User: How does this nanobody sit on its target, a DUF2087 domain-containing protein from Mycoplasmatota?

Target, possibly a single domain: MKFDISDDDFNAFLETYVLSRTPLKFKEVPAKEKRKYMMLCMIIHHIDPTKIYHEFELNDILKPMVDDYVMIRRYLVDYGFLNREIDGSKYWVDCDLTEYSKFNKA

Starting nanobody: QVQLQESGGGLVQPGGSLRLSCTASESISSFAVIGWYRQISGKERELVARIYLYLDKTDYSDSVKGRFTITRDNTKNTVYLQMNSLKRGDTAVYYCNAFRIRSGERQNIWGQGTQVTVSS

Co-folded model of the target and the binder:
């Protein structure tokens, strides 16, 4: 993981930024990097790790979660959760989800 | 090496039921997705059902929806496929697959398969 995230950090993030977990929806994209990272750690569990996505398919997953889904899509790539073809035509999960298990609560 | 052991296949009459088991040689929590595929003779291997272990989500092919149910038991490192209302068209070799991404590598682990035959 990029940051050392305590349970207290995550609980505070949940209270401040998460409107709903089922369906997953966020109030806004956090300005501070650690909080933004926690948001990405939650979102990655909602992306099928076995699938190769066209960009519009990935957008359809992200749109209900947050207003600025384009920014989130870019961050998912920049932080190494997703990879993509150079031309941006295809996206796929490129991280070990077991590293992020605490962000996916039952 | 991680291994998957399928069991529970056999011969059953149309309308009957079977339960398949897929037991992993390590904790199933190390995988993102575990599922069942089948190969009907003369056809390509196709998805039957899968469970997303970190998302609590299941997928079913249209041909088995309402008849098959995939479940898991983490304490036994086992995923089950309950097959009800079996039809002759369900005759196939059923394979377990476990998927994960580890150290930048997309890993698919396959079982050896178990035969299901639906015949009167």
């Amino acid at each position: 993981m990029k940051f050392d995230i305590s349970d207290d950090d995550f609980n505070a993030f949940l209270e401040t930024y998460v409107l709903s977990r089922t369906p997953l929806k966020f109030k806004e994209v956090p300005a501070k990097e650690k909080r933004k990272y926690m948001m990405l750690c939650m979102i990655i569990h909602h992306i099928d790790p076995t699938k190769i996505y066209h960009e519009f398919e990935l957008n359809d997953i992200l749109k209900p979660m947050v207003d600025d889904y384009v920014m989130i899509r870019r961050y998912l790539v920049d932080y190494g959760f997703l990879n993509r073809e150079i031309d941006g035509s295809k996206y796929w999960v490129d991280c070990d989800l077991t590293e992020y298990s605490k962000f996916n609560k039952a | 090496q991680v291994q998957l052991q399928e069991s529970g296949g056999g011969l059953v009459q149309p309308g009957g039921s079977l339960r398949l088991s897929c037991t992993a040689s390590e904790s199933i929590s190390s995988f993102a997705v575990i599922g069942w595929y089948r190969q009907i003779s003369g056809k390509e291997r196709e998805l039957v059902a899968r469970i997303y272990l970190y998302l609590d989500k299941t997928d079913y092919s249209d041909s088995v929806k309402g008849r098959f149910t995939i479940t898991r038991d983490n304490t036994k490192n086992t995923v089950y496929l309950q097959m009800n209302s079996l039809k002759r068209g369900d005759t196939a070799v059923y394979y377990c697959n476990a998927f994960r991404i580890r150290s930048g590598e997309r890993q698919n682990i396959w079982g050896q398969g178990t035969q299901v035959t639906v015949s009167s």

Reply: Numbering each chain sequentially, the nanobody's Val33, Arg50, Tyr52 and Phe99 gather around the target's Asp48–Thr50 loop. Its Tyr54 and Leu55 reach the target's helices, while Ile101, Arg102 and Arg106 in CDR3 follow the target's Val93–Asp96 stretch. All structures and binding effects here are model predictions, not experimental findings.

User: What do F99I and I101S do together? Phe99 rests on target Pro49 and Thr50, and Ile101 on target Val93, Asp94 and Cys95.

Reply: The predicted effect is strongly negative, and no reliable pose emerges. Shrinking both side chains probably removes too much nonpolar contact.

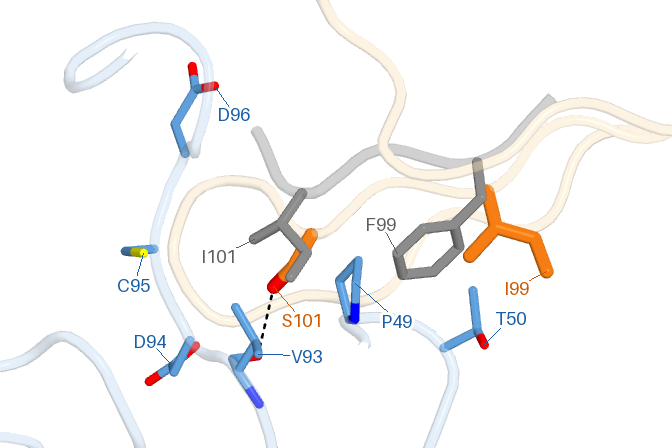
F99I and I101S near target Pro49, Thr50 and Val93–Asp96, with old side chains gray, new ones orange and target residues blue. Throughout, dashed lines are the polar contacts of just the one model drawn; some don't hold up in repeat predictions, and the text doesn't count them.

User: What about A32D? Ala32 only grazes target Pro49 and Leu97.

Reply: This is expected to be a much weaker binder, with an uncertain placement. A charge beside nonpolar residues may be costly in this setting.

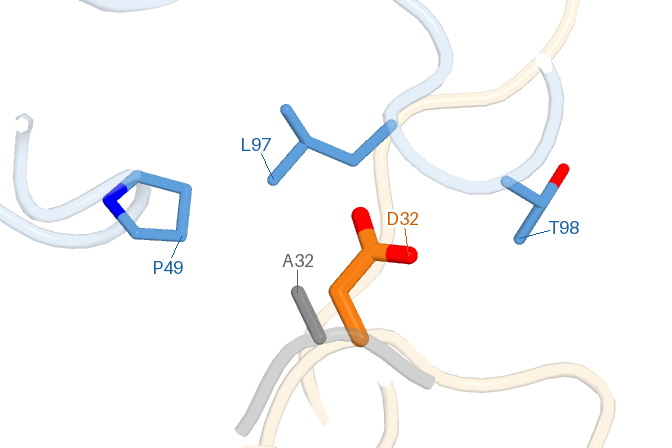
A32D beside target Pro49, Leu97 and Thr98.

User: And F99I alone, changing the ring against target Pro49 and Thr50?

Reply: It is inferior by the score. Ile99 keeps Thr50 but loses Pro49, although the binder's Ile101 now reaches that proline and its Gly104 makes a backbone hydrogen bond with target Asp94. A broad ring likely covers this loop better.

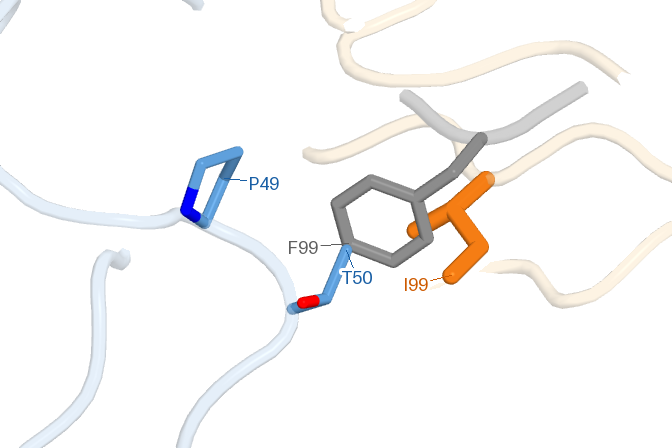
F99I with target Pro49 and Thr50.

User: Arg50 forms a salt bridge with target Asp48 and a hydrogen bond with target Thr50. How does R50G fare?

Reply: It is predicted to diminish binding. Glycine makes no lasting contact, and losing both polar links is the likely cost. The starting design remains the best so far.

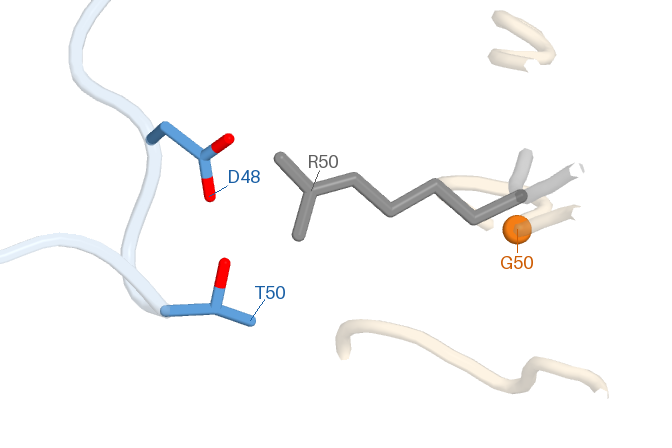
R50G opposite target Asp48 and Thr50.

User: Suppose A32D comes with L55I. Ala32 brushes target Pro49 and Leu97, and Leu55 lies against target His45 and His46.

Reply: The pair is superior by the score and becomes the best design so far. Asp32 meets target Leu97, and Ile55 contacts target His45 and Asn104. The binder's Tyr54 gains target Pro49 and swaps side-on contact with target Ser101 for a backbone hydrogen bond, while its Tyr52 lets go of target Asp48. Since A32D alone fares badly, Ile55 may reseat CDR2 so that aspartate fits, but L55I is untested alone.

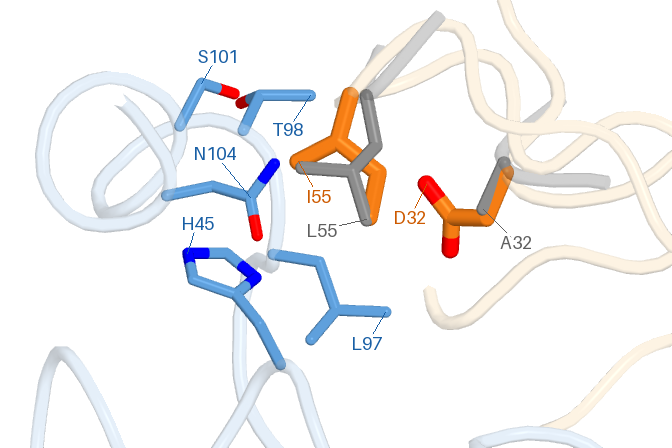
L55I and A32D near target His45, Leu97 and Asn104, with the old binder laid onto the new pose.

User: From there, what about Y52H with I55N? Tyr52 touches target Pro49, and Ile55 touches target His45 and Asn104.

Reply: Predicted binding falls sharply, leaving no dependable pose. Asparagine may be too polar to replace isoleucine's packing, though histidine could share the blame.

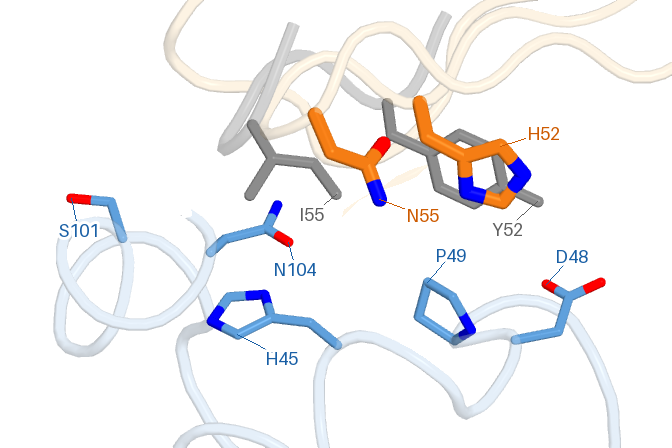
Y52H and I55N near target His45, Asp48, Pro49 and Asn104.

User: And I55R with R106Y? Ile55 sits against target His45 and Asn104. Arg106 hydrogen-bonds to the target backbone at Pro49 and Val93 and leans on target Trp92.

Reply: The variant is far inferior by the score, and the model cannot place it confidently. Either a charge at 55 or the loss of arginine's hydrogen bonds could be responsible.

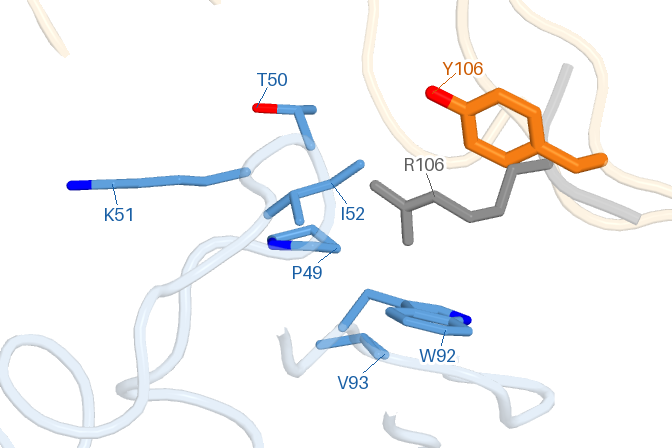
R106Y near target Pro49, Trp92 and Val93, with the variant laid onto the earlier design's pose.

User: How about R50T with Y54L? Arg50 holds target Asp48 and Thr50. Tyr54 contacts target His45, Pro49, Leu97 and Thr98, with a backbone hydrogen bond to Ser101.

Reply: The predicted effect is about neutral, and neither change is kept. The binder's Thr50 has no stable partner, while Leu54 retains target Leu97 and Thr98 and makes a backbone hydrogen bond with target Asn104. The binder's Tyr52 regains target Asp48 and its Val33 regains Pro49, perhaps offsetting the lost salt bridge.

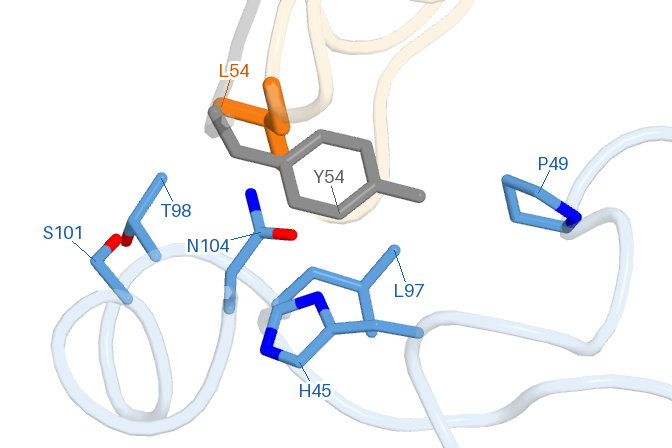
Y54L among target His45, Pro49, Leu97, Thr98 and Asn104.

User: Ile101 rests on target Val93. What does I101V do?

Reply: It is predicted to diminish binding greatly. Val101 touches target Asp94 instead. The binder's Arg102 regains a salt bridge with target Asp96, but its Asp32 loses Leu97 and its Tyr54 loses the bond to Ser101. Isoleucine's extra carbon may be needed to reach Val93.

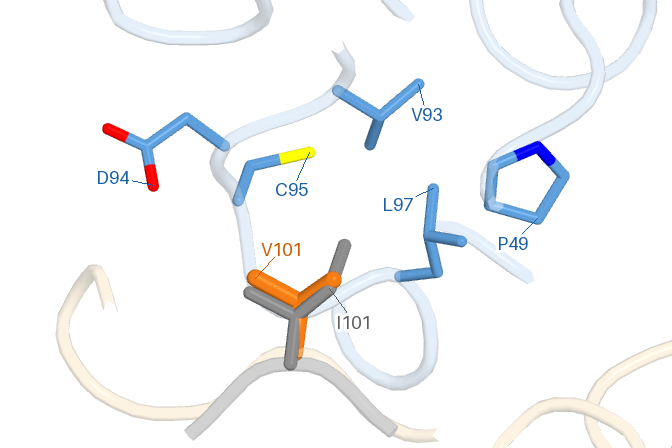
I101V near target Val93, Asp94 and Cys95.

User: And Y52L, where Tyr52 lies on target Pro49?

Reply: This is expected to be a stronger binder, making it the best design so far. Leu52 has no persistent target contact, and the binder's Tyr54 loses its bond to target Ser101, so the contacts do not explain the gain.

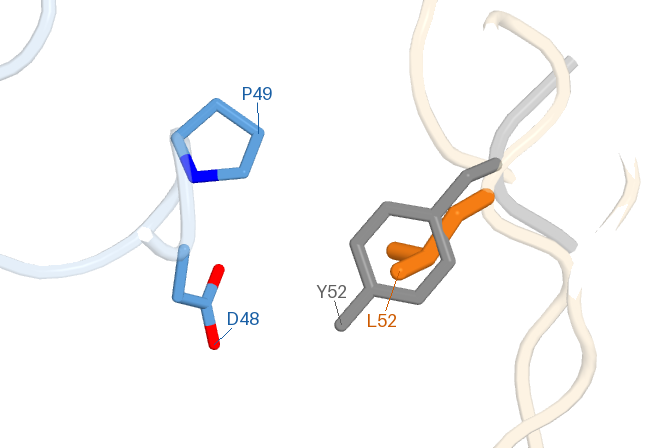
Y52L near target Asp48 and Pro49.

User: On that design, what about R50Y with I55T? Arg50 still bonds to target Asp48 and Thr50, and Ile55 meets target His45 and Asn104.

Reply: The predicted effect is heavily negative, with no trustworthy pose. Tyrosine cannot form the salt bridge and threonine offers less nonpolar surface, but their effects cannot be separated.

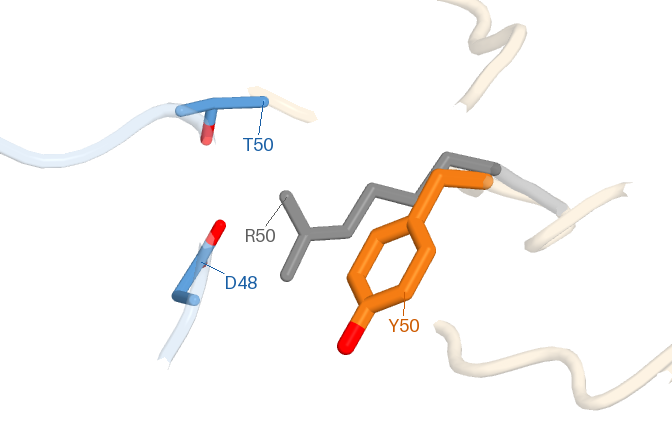
R50Y by target Asp48 and Thr50, with the variant laid onto the earlier design's pose.

User: What happens with Y54R and R102S? Tyr54 covers target His45, Pro49 and Leu97, while Arg102 has no steady partner here.

Reply: A much weaker binder is expected. The pose moves, and Arg54 keeps only Leu97 of those three, adding a backbone hydrogen bond with target Asn104. Ser102 stays unengaged, Ile55 loses target Asn104, and Arg106 loses target Trp92. Arginine may suit the tyrosine's patch poorly, though R102S could contribute.

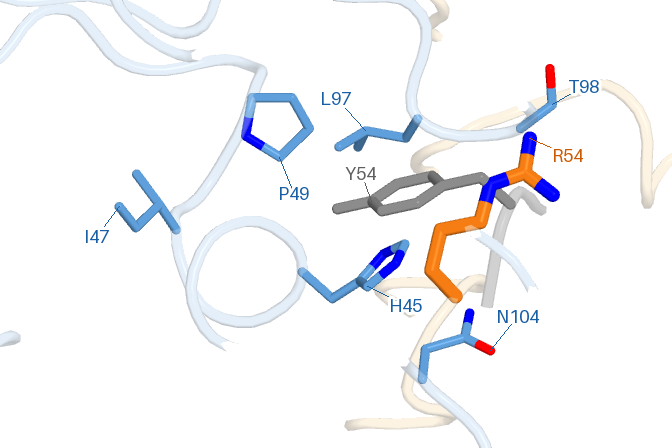
Y54R near target His45, Pro49, Leu97 and Asn104.

User: And Y54V with R106L? Tyr54 has those same three partners, and Arg106 engages target Trp92 and the backbone of Pro49 and Val93.

Reply: By the score this is far inferior, and its position on the target is unresolved. Valine covers less surface and leucine's side chain cannot hydrogen-bond, so either could matter.

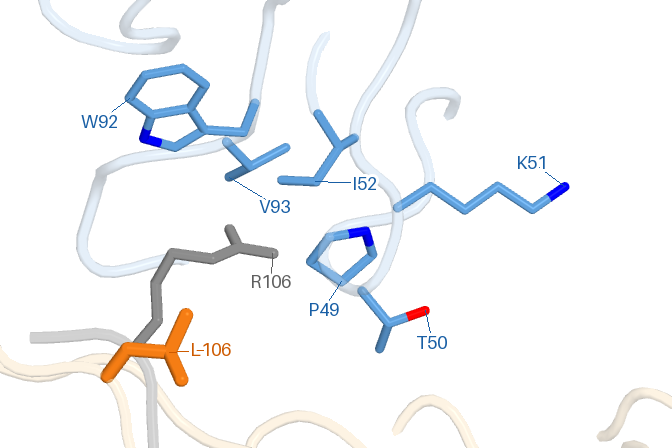
R106L near target Pro49, Trp92 and Val93, with the variant laid onto the earlier design's pose.

User: What if the only change is R106I, at the arginine touching target Pro49, Trp92 and Val93?

Reply: That is predicted to diminish binding severely, again without a convincing pose. This step isolates position 106, suggesting that arginine's long reach and hydrogen bonds to the target backbone anchor CDR3.

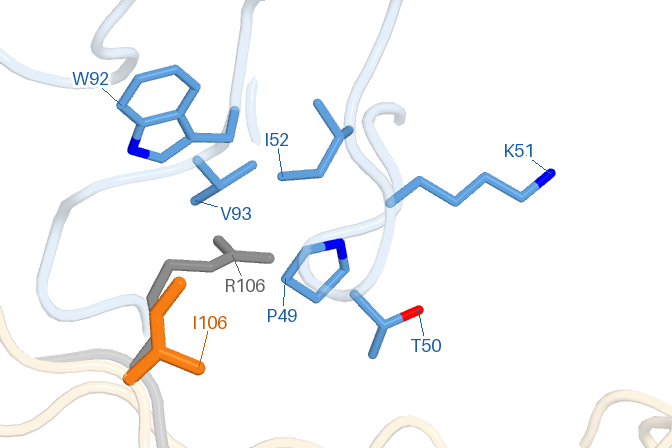
R106I near target Pro49, Trp92 and Val93, with the variant laid onto the earlier design's pose.

User: How does I55F fare, given Ile55's contacts with target His45 and Asn104?

Reply: Its predicted effect is strongly negative. Phe55 contacts target His45 and Leu97 and makes a backbone hydrogen bond with Asn104. However, the binder's Tyr54 gives up target His45, Pro49 and Leu97 for Thr98. The larger ring appears to crowd out its neighbor.

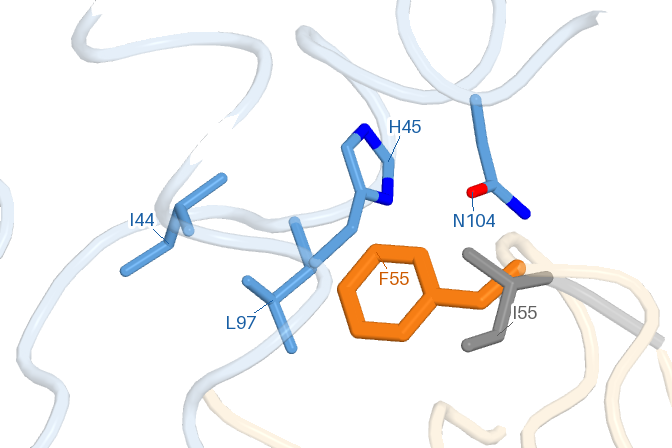
I55F near target Ile44, His45, Leu97 and Asn104.

User: What about L53F with Q107L? Neither Leu53 nor Gln107 consistently touches the target.

Reply: Together they are predicted to boost binding, and both are kept. Neither new residue makes steady contact. The binder's Ile101 gains target Cys95, while Asp32 loses target Leu97 and Arg106 loses target Trp92. An indirect effect on loop shape is possible, but neither change can be credited alone.

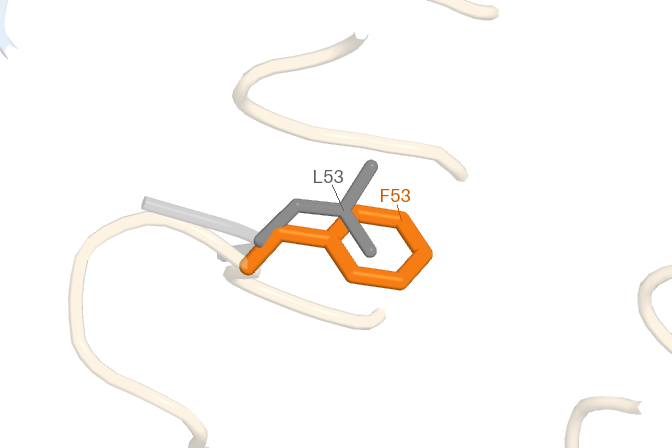
L53F, with no target residue close enough to be drawn.

User: Which design is best overall, and what does this target want?

Reply: The best carries A32D, Y52L, L53F, L55I and Q107L. It is far superior to the start by the score, and its predicted interface is confident.

Final nanobody: QVQLQESGGGLVQPGGSLRLSCTASESISSFDVIGWYRQISGKERELVARILFYIDKTDYSDSVKGRFTITRDNTKNTVYLQMNSLKRGDTAVYYCNAFRIRSGERLNIWGQGTQVTVSS

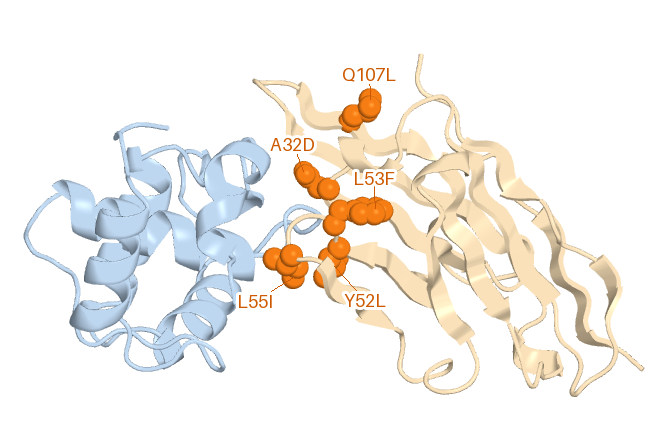
The whole final complex, with the target pale blue, the binder pale orange and side chains that differ from the start as orange spheres.

In CDR3, the predictions favor an aromatic ring at 99 over target Pro49 and Thr50, isoleucine at 101 against target Val93 and Cys95, and arginine at 106 bonding to the target's Val93 backbone. The binder's Arg102 pairs with target Asp96, though only in some designs.

In CDR2, they favor arginine at 50 facing target Asp48 and Thr50, tyrosine at 54 across target His45, Pro49 and Leu97, and a compact, nonpolar isoleucine at 55 beside target His45 and Asn104. The first two are not absolute, since R50T with Y54L is about neutral. Leucine is preferred to tyrosine at 52, despite making no steady contact.

The predictions argue against shrinking 99 or 101, replacing Arg106, putting a bulky ring at 55, or adding Asp32 without Ile55. Polar residues at 55 also look unfavorable, although they appear only alongside other changes.